# Substitutions in a minibinder against a Polaromonas LysR substrate-binding domain

Target, from a LysR substrate-binding domain-containing protein of a Polaromonas species: MAGEVDTHGLRALHFSTDRLVLVTPDTARWADMSSVAFADVLHERFVGMHRGSTLQTFLERLSQQLGTTLKLRIQLSSFDSMCRMVAAGVGVAVVPETVAQRYRGLPRVCRVPLTDAWAVRPRYMLVREEQQVSAQLQELMDAIAAYHELGESM

Starting 92-residue binder: SSEEDIPALLKRQGIKPPSDTEEEVEELQRRAQRLFNKLLRAIRDGRSRRVIRELIDEFMRVFERMDDHGGPLVISNPGIIFATAPFRPLAQ

Co-folded model of the target and the binder:
Amino acid sequence: MAGEVDTHGLRALHFSTDRLVLVTPDTARWADMSSVAFADVLHERFVGMHRGSTLQTFLERLSQQLGTTLKLRIQLSSFDSMCRMVAAGVGVAVVPETVAQRYRGLPRVCRVPLTDAWAVRPRYMLVREEQQVSAQLQELMDAIAAYHELGESM
Amino acid sequence: SSEEDIPALLKRQGIKPPSDTEEEVEELQRRAQRLFNKLLRAIRDGRSRRVIRELIDEFMRVFERMDDHGGPLVISNPGIIFATAPFRPLAQ
Repeated sequence: MAGEVDTHGLRALHFSTDRLVLVTPDTARWADMSSVAFADVLHERFVGMHRGSTLQTFLERLSQQLGTTLKLRIQLSSFDSMCRMVAAGVGVAVVPETVAQRYRGLPRVCRVPLTDAWAVRPRYMLVREEQQVSAQLQELMDAIAAYHELGESM
Repeated sequence: SSEEDIPALLKRQGIKPPSDTEEEVEELQRRAQRLFNKLLRAIRDGRSRRVIRELIDEFMRVFERMDDHGGPLVISNPGIIFATAPFRPLAQ
């Protein structure tokens, strides 16, 4: 389970689940790897997210708990920019699979699934417990949930 | 090849360094609010499933970009938050 969810005073409706992957330069070293644990790549050069990112903070804290400080070559403000720097050979990165899929062509990266439980990230719609949800809002919330259940992803 | 000047590489790739995140976050929040309002209107007006799906896709892309900045997407009126675990502490 990826991190704790703080729902104090909020109702949480799950609507989708995201998965983090390791993106790497498209080299023979990575091309045949079916999956990897984060602990096994701590010595790599990393392209990271900016310091306001909860994900980046989490990865740095986890690395410290595992006895290593991540070797950050650069920190960027978007996962797309991170993937482009990975494709250019700057390092490896942890990014959502949906972003990484956009880099199946040029510029290309390898996408290596992470085996870590925290790589599975549930997503929620949150409303206050006391809030009355209008019929239109409920219908939109249902449509968003249904959109993610259709399986029509590229 | 991996020892090259990273600032020069960023410029060649057209990648802006992370220097003005607060302004980008504000723009994303405004865009998300407009899209959410458009979605509510589209539902009220009985627009086609395809139109609703396209608007949801556009809204979800804004959510992804907000998530890239580590923070939840907050929609005012009707007061709904979109977040990926683990949650960032809310600043407001």

The site includes helical target surfaces around Met85 and from Gln136 to His148, and a strand from Arg121 to Val127. All structures and binding effects here are computed, not measured. Substitutions always refer to the binder, and each design is built on and compared with the running best, initially the starting sequence.

## 1. G70D/F82V

Binding is evaluated for G70D/F82V, which is predicted to hurt it severely. Originally, the binder's loop residue Gly70 makes a backbone hydrogen bond to target Thr54, and its strand residue Phe82 rests against target Phe15, Met125 and Ile144. The variant cannot be placed reliably. Valine may underfill that hydrophobic patch, but either substitution could be responsible.

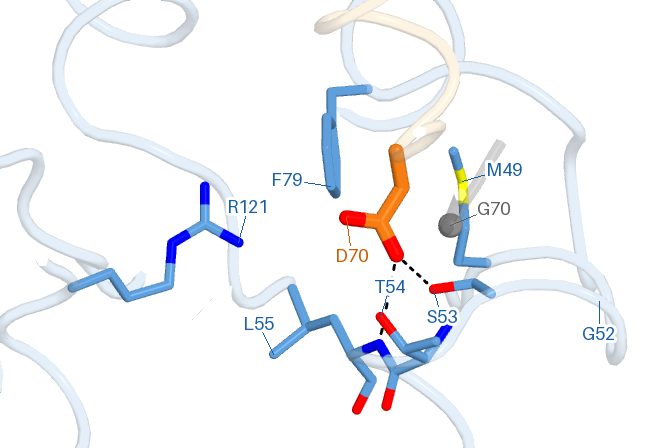
G70D near target Ser53, Thr54 and Phe79, with the old side chain gray, the new one orange and target residues blue. Each close-up shows one of several predicted models, with close polar atoms joined by dashes; the discussion ignores those that don't recur across predictions.

## 2. P18S/F82Q

If P18S/F82Q is applied, predicted binding falls sharply. Again no dependable pose emerges. Serine replaces a helix 2 proline that touched target Leu76 and Ser77, and glutamine brings a polar amide to the hydrophobic patch. Loss of Phe82, shared with design 1, is the likelier cause.

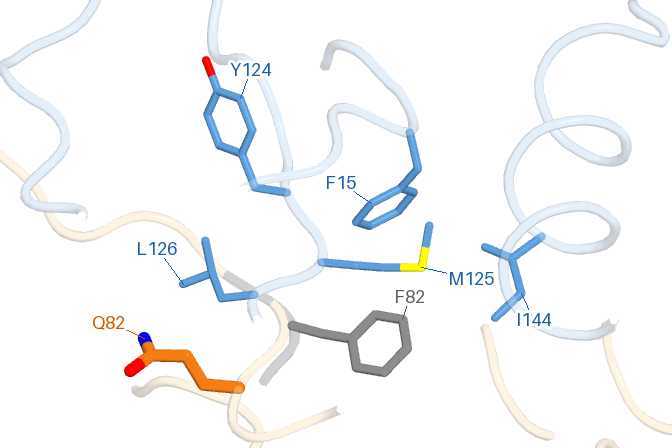
F82Q overlaid on the earlier pose, near target Phe15, Met125 and Ile144.

## 3. I43V/D67Q

The I43V/D67Q variant's modelled grip is tighter than before. In helix 2, valine keeps isoleucine's contacts with target Glu139 and Leu140 and adds Gln136. In helix 3, glutamine gives up aspartate's salt bridge to target Arg121 and only grazes the surface. Binder Leu90 also gains target Phe58 and Gln65. Improved packing may outweigh the lost charge pair, though neither substitution is isolated. Both carry forward in the new running best.

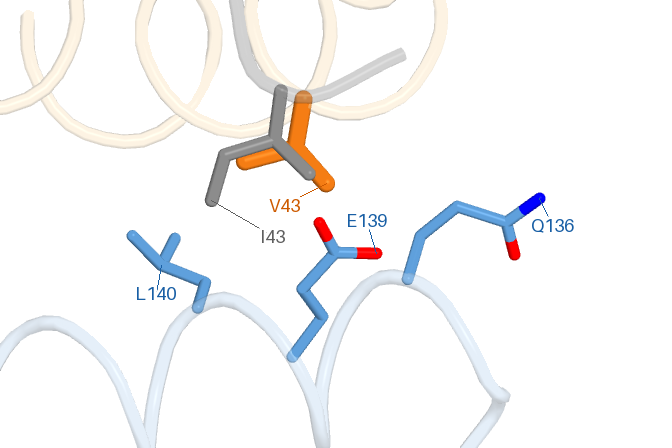
I43V beside target Gln136, Glu139 and Leu140.

## 4. I15Y/F63E

Computed for I15Y/F63E: weaker binding. The binder's loop residue Ile15 lay against target Ser81, Arg84 and Met85, whereas tyrosine finds no lasting partner. In helix 3, Glu63 trades phenylalanine's packing against target Phe15 and Arg123 for a salt bridge to Arg123, while binder Glu64 loses its own. The bridge merely moves, probably leaving the lost packing uncompensated.

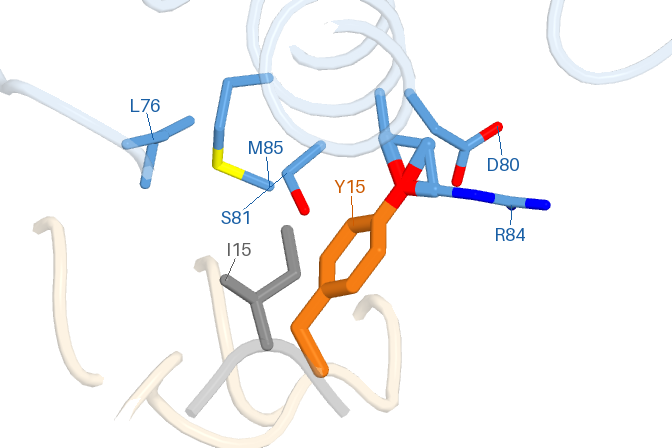
I15Y near target Ser81, Arg84 and Met85.

## 5. L9F/P78S

Evaluation of L9F/P78S predicts that it hurts binding. In helix 1, phenylalanine keeps leucine's contact with target Ala88 but exchanges Met85 for Val90. The pose shifts, and binder Ile15 loses target Ser81 and Arg84, suggesting that the ring fits poorly. In the binder's loop, Ser78 retains proline's contact with target Leu137 and adds a backbone hydrogen bond to Gln131.

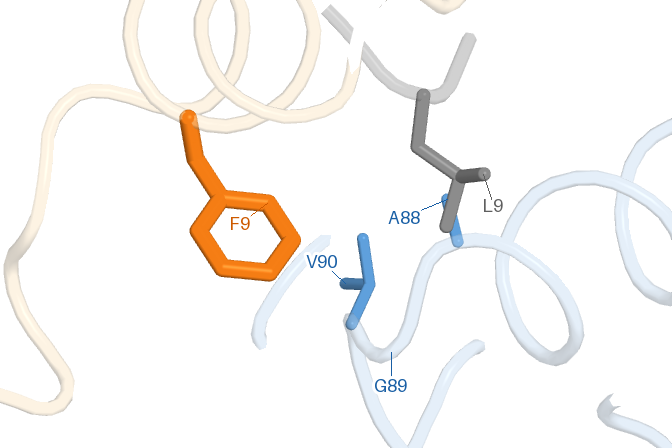
L9F near target Ala88 and Val90, with the old binder overlaid on the new pose.

## 6. A83V/P86I

With A83V/P86I applied, binding is expected to go down. Binder Val83 preserves alanine's strand pairing with target Tyr124 and adds packing against Val5, Tyr124 and Leu126. In the following loop, Ile86 touches target Arg121 where proline touched Val5. Binder Thr84 and Asp68 lose hydrogen bonds to target Arg123 and Phe79, respectively, so the branched side chains may disturb their surroundings.

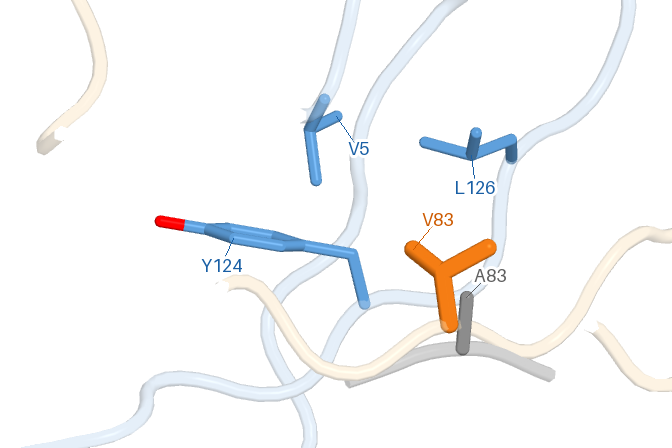
A83V beside target Val5, Tyr124 and Leu126.

## 7. A85T/L90Y

The A85T/L90Y variant has a looser predicted grip. Both positions lie in the binder's terminal loop. Thr85 keeps alanine's backbone pairing and packing with target Pro122 and adds a hydrogen bond. Tyr90 abandons leucine's contacts with target Phe58, Leu62 and Gln65, and binder Phe87 loses target Trp118. These contacts alone do not establish the cause.

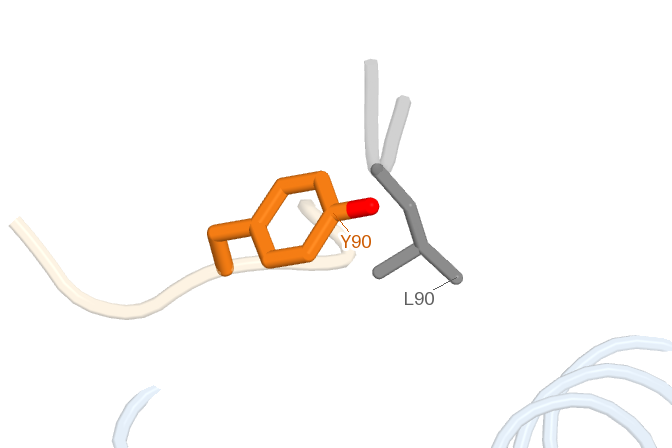
L90Y with the old binder overlaid on the new pose and no target residue close enough to draw.

## 8. V43Q/F87I

Weaker binding is computed for V43Q/F87I. Binder Gln43 loses valine's contact with target Gln136 and sets a polar group beside Leu140. Binder Ile87 keeps phenylalanine's contacts with target Phe58, Trp118 and Arg121 but not Leu20, Thr54 or Leu55. Reduced nonpolar coverage at either position could account for the decline.

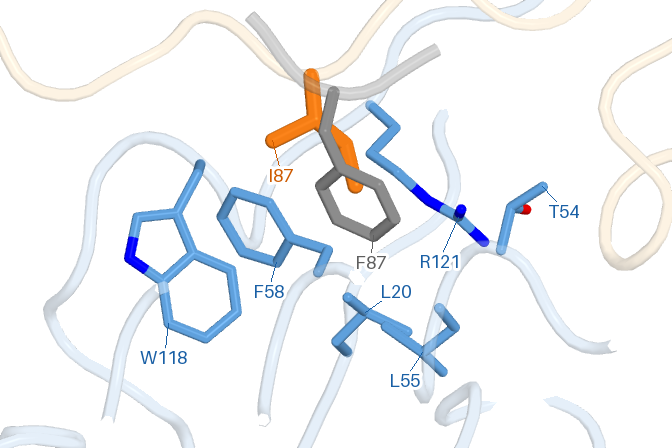
F87I among target Leu20, Leu55, Phe58 and Trp118.

## 9. L9S/Q13G

Binding is modelled for L9S/Q13G, which hurts it. In helix 1, Leu9 covered target Met85 and Ala88, while Gln13 touched Met85 and hydrogen-bonded through its backbone to Arg84. Neither small replacement stays in contact, and the pose shifts. The helix probably loses its seating, and glycine may also destabilize it.

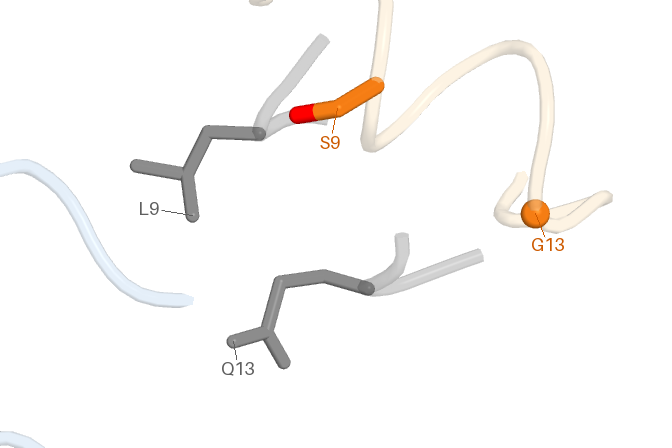
L9S/Q13G with the old binder overlaid on the new pose and no target residue close enough to draw.

## 10. Q13Y/F87Y

If Q13Y/F87Y is introduced, predicted binding stays roughly flat. Binder Tyr13 loses the backbone hydrogen bond to target Arg84 but lies against Arg84 and Met85. Binder Tyr87 keeps most of phenylalanine's contacts, losing target Trp118 and adding a hydrogen bond to Arg121. Gains and losses may cancel, and neither substitution is kept.

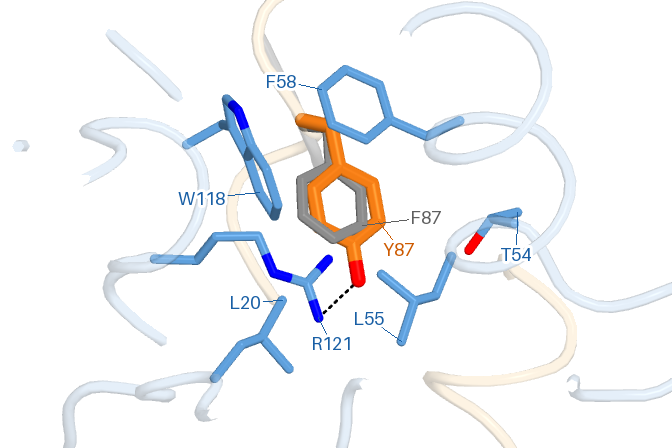
F87Y among target Leu20, Phe58, Trp118 and Arg121.

## 11. Q13H/L90G

The Q13H/L90G variant's modelled grip is about as tight as before. Binder His13 reproduces glutamine's interactions with target Arg84 and Met85. Gly90 sheds all of leucine's target contacts, while binder His69 and Gly70 gain hydrogen bonds to target His50 and Thr54. Leu90 thus appears dispensable here, cautioning against blaming its lost contacts for design 7. The running best stands.

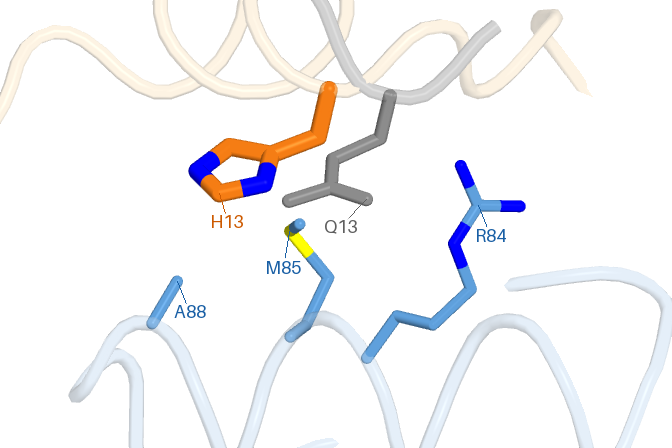
Q13H beside target Arg84, Met85 and Ala88.

## 12. R44T/D57M

Computed for R44T/D57M: weaker binding. At the binder's position 44 in helix 2, arginine and threonine both only brush target Gln136. In helix 3, Met57 still touches target Tyr147 but cannot reproduce aspartate's hydrogen bond, and binder Arg53 loses the same tyrosine. That weakened hold is a plausible cause.

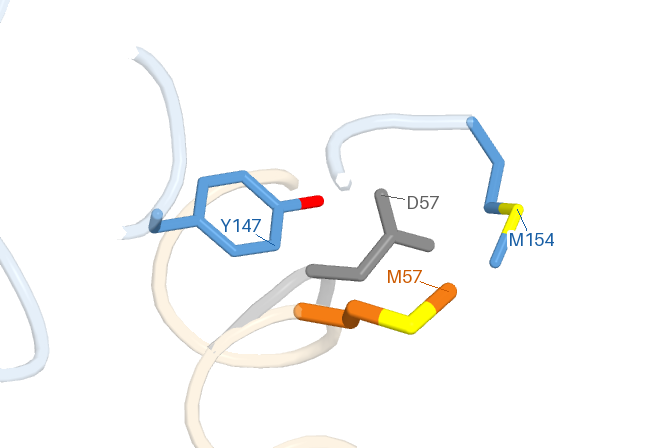
D57M near target Tyr147 and Met154.

## 13. F82H/P86R

Binding is evaluated for F82H/P86R, which is predicted to impair it greatly. No trustworthy complex forms. Arginine replaces the proline that touched target Val5, and histidine offers target Phe15, Met125 and Ile144 a smaller, more polar ring. As in designs 1 and 2, the binder's Phe82 appears hard to replace.

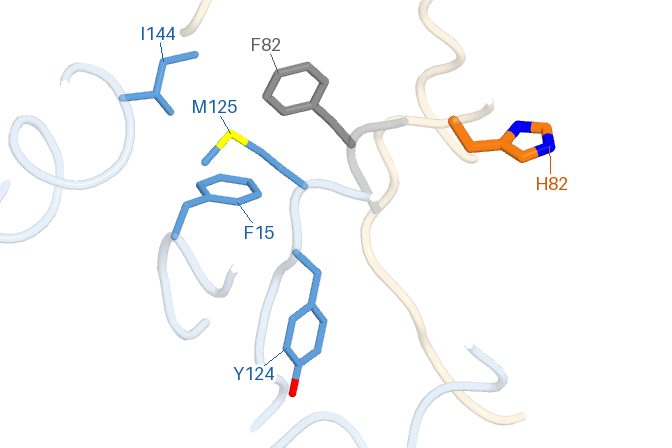
F82H overlaid on the earlier pose, near target Phe15, Met125 and Ile144.

## 14. D68N/G70D

If D68N/G70D is applied, predicted binding goes up. In helix 3, Asp68 touched target Ser78 and Phe79 and hydrogen-bonded to the latter's backbone. Asn68 bonds to the backbones of target Phe79 and Asp80 and to the Asp80 side chain, perhaps because a neutral amide avoids repelling that acid.

Where binder Gly70 only grazed target Thr54, Asp70 touches Phe79 and hydrogen-bonds to Ser53 and the backbones of Thr54 and Leu55. A carboxylate suits such backbone amides. Credit cannot be divided, but the result further implicates F82V in design 1. Both substitutions join the running best.

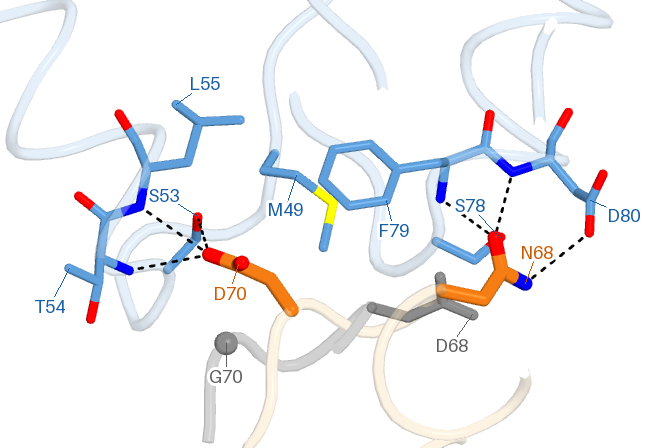
D68N/G70D near target Ser53, Thr54, Leu55, Phe79 and Asp80, with the old binder overlaid on the new pose.

## 15. L40E/I80D

The L40E/I80D variant's predicted grip is far looser. In helix 2, Glu40 keeps target Gln136 but loses leucine's contacts with Leu137 and Leu140. On the binder's strand, Asp80 leaves isoleucine's place against target Met125, Leu137 and Met141, and the pose shifts. Burying carboxylates on this nonpolar surface is probably too costly.

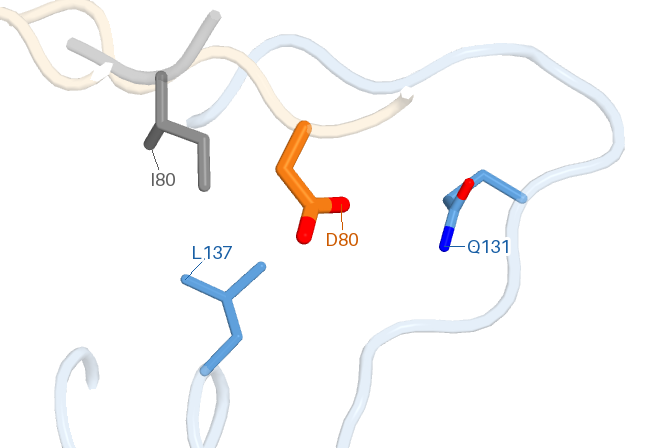
I80D near target Gln131 and Leu137, with the old binder overlaid on the new pose.

## 16. D70H/F87W

Weaker binding is computed for D70H/F87W. Binder His70 loses aspartate's hydrogen bonds and merely skims target His50, while binder Asn68 loses its bonds to target Phe79. Binder Phe87, by now against target Val5, Tyr124 and Leu126, becomes a tryptophan touching only Trp118. The dismantled polar network may explain the decline, although tryptophan could contribute.

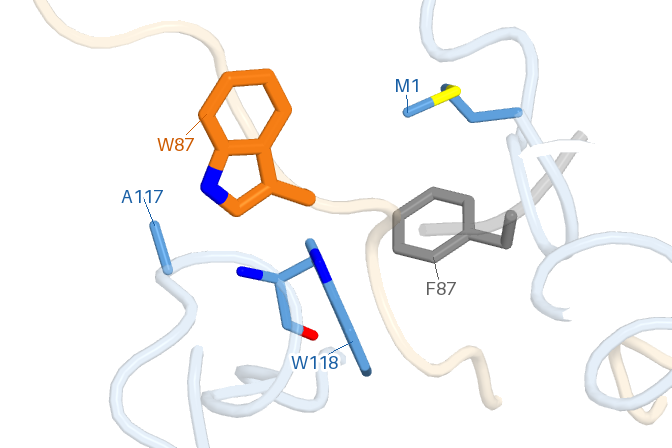
F87W near target Ala117 and Trp118, with the old binder overlaid on the new pose.

## Final design and target preferences

Design 14, carrying I43V/D67Q/D68N/G70D, is the best overall, with a confidently modelled interface and stronger predicted binding than the start.

Final sequence: SSEEDIPALLKRQGIKPPSDTEEEVEELQRRAQRLFNKLLRAVRDGRSRRVIRELIDEFMRVFERMQNHDGPLVISNPGIIFATAPFRPLAQ

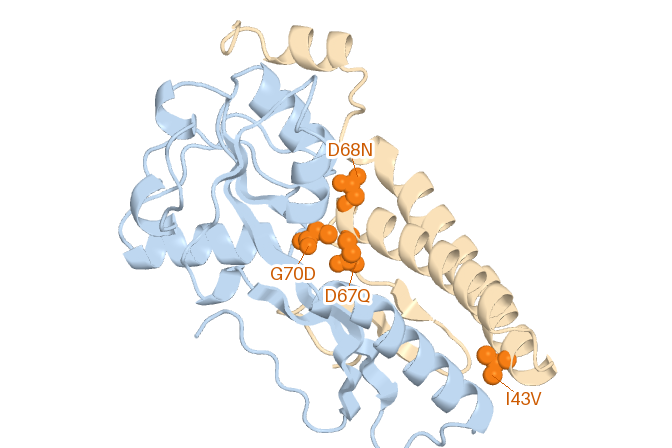
The final complex, with the target pale blue, the binder pale orange and side chains that differ from the start as orange spheres.

The predictions favor a hydrophobic core in which binder Phe82 covers target Phe15, Met125 and Ile144, and binder Leu40, Val43 and Ile80 cover the surface around target Leu137 and Leu140. The binder's strand pairs with the target's through positions 81, 83 and 85, while its Leu9 and Ile15 provide aliphatic contacts with target Met85.

Polar groups are favored where they have partners: binder Asn68 with target Phe79 and Asp80, Asp70 with target Ser53 to Leu55, and Asp57 with target Tyr147. Binder positions 13 and 90 tolerate some variation, and 87 accommodates phenylalanine or tyrosine. Although every substitution is tested in a pair, the predictions argue against smaller or polar residues at 82, acids at 40 and 80, and bulky rings at 9 and 15.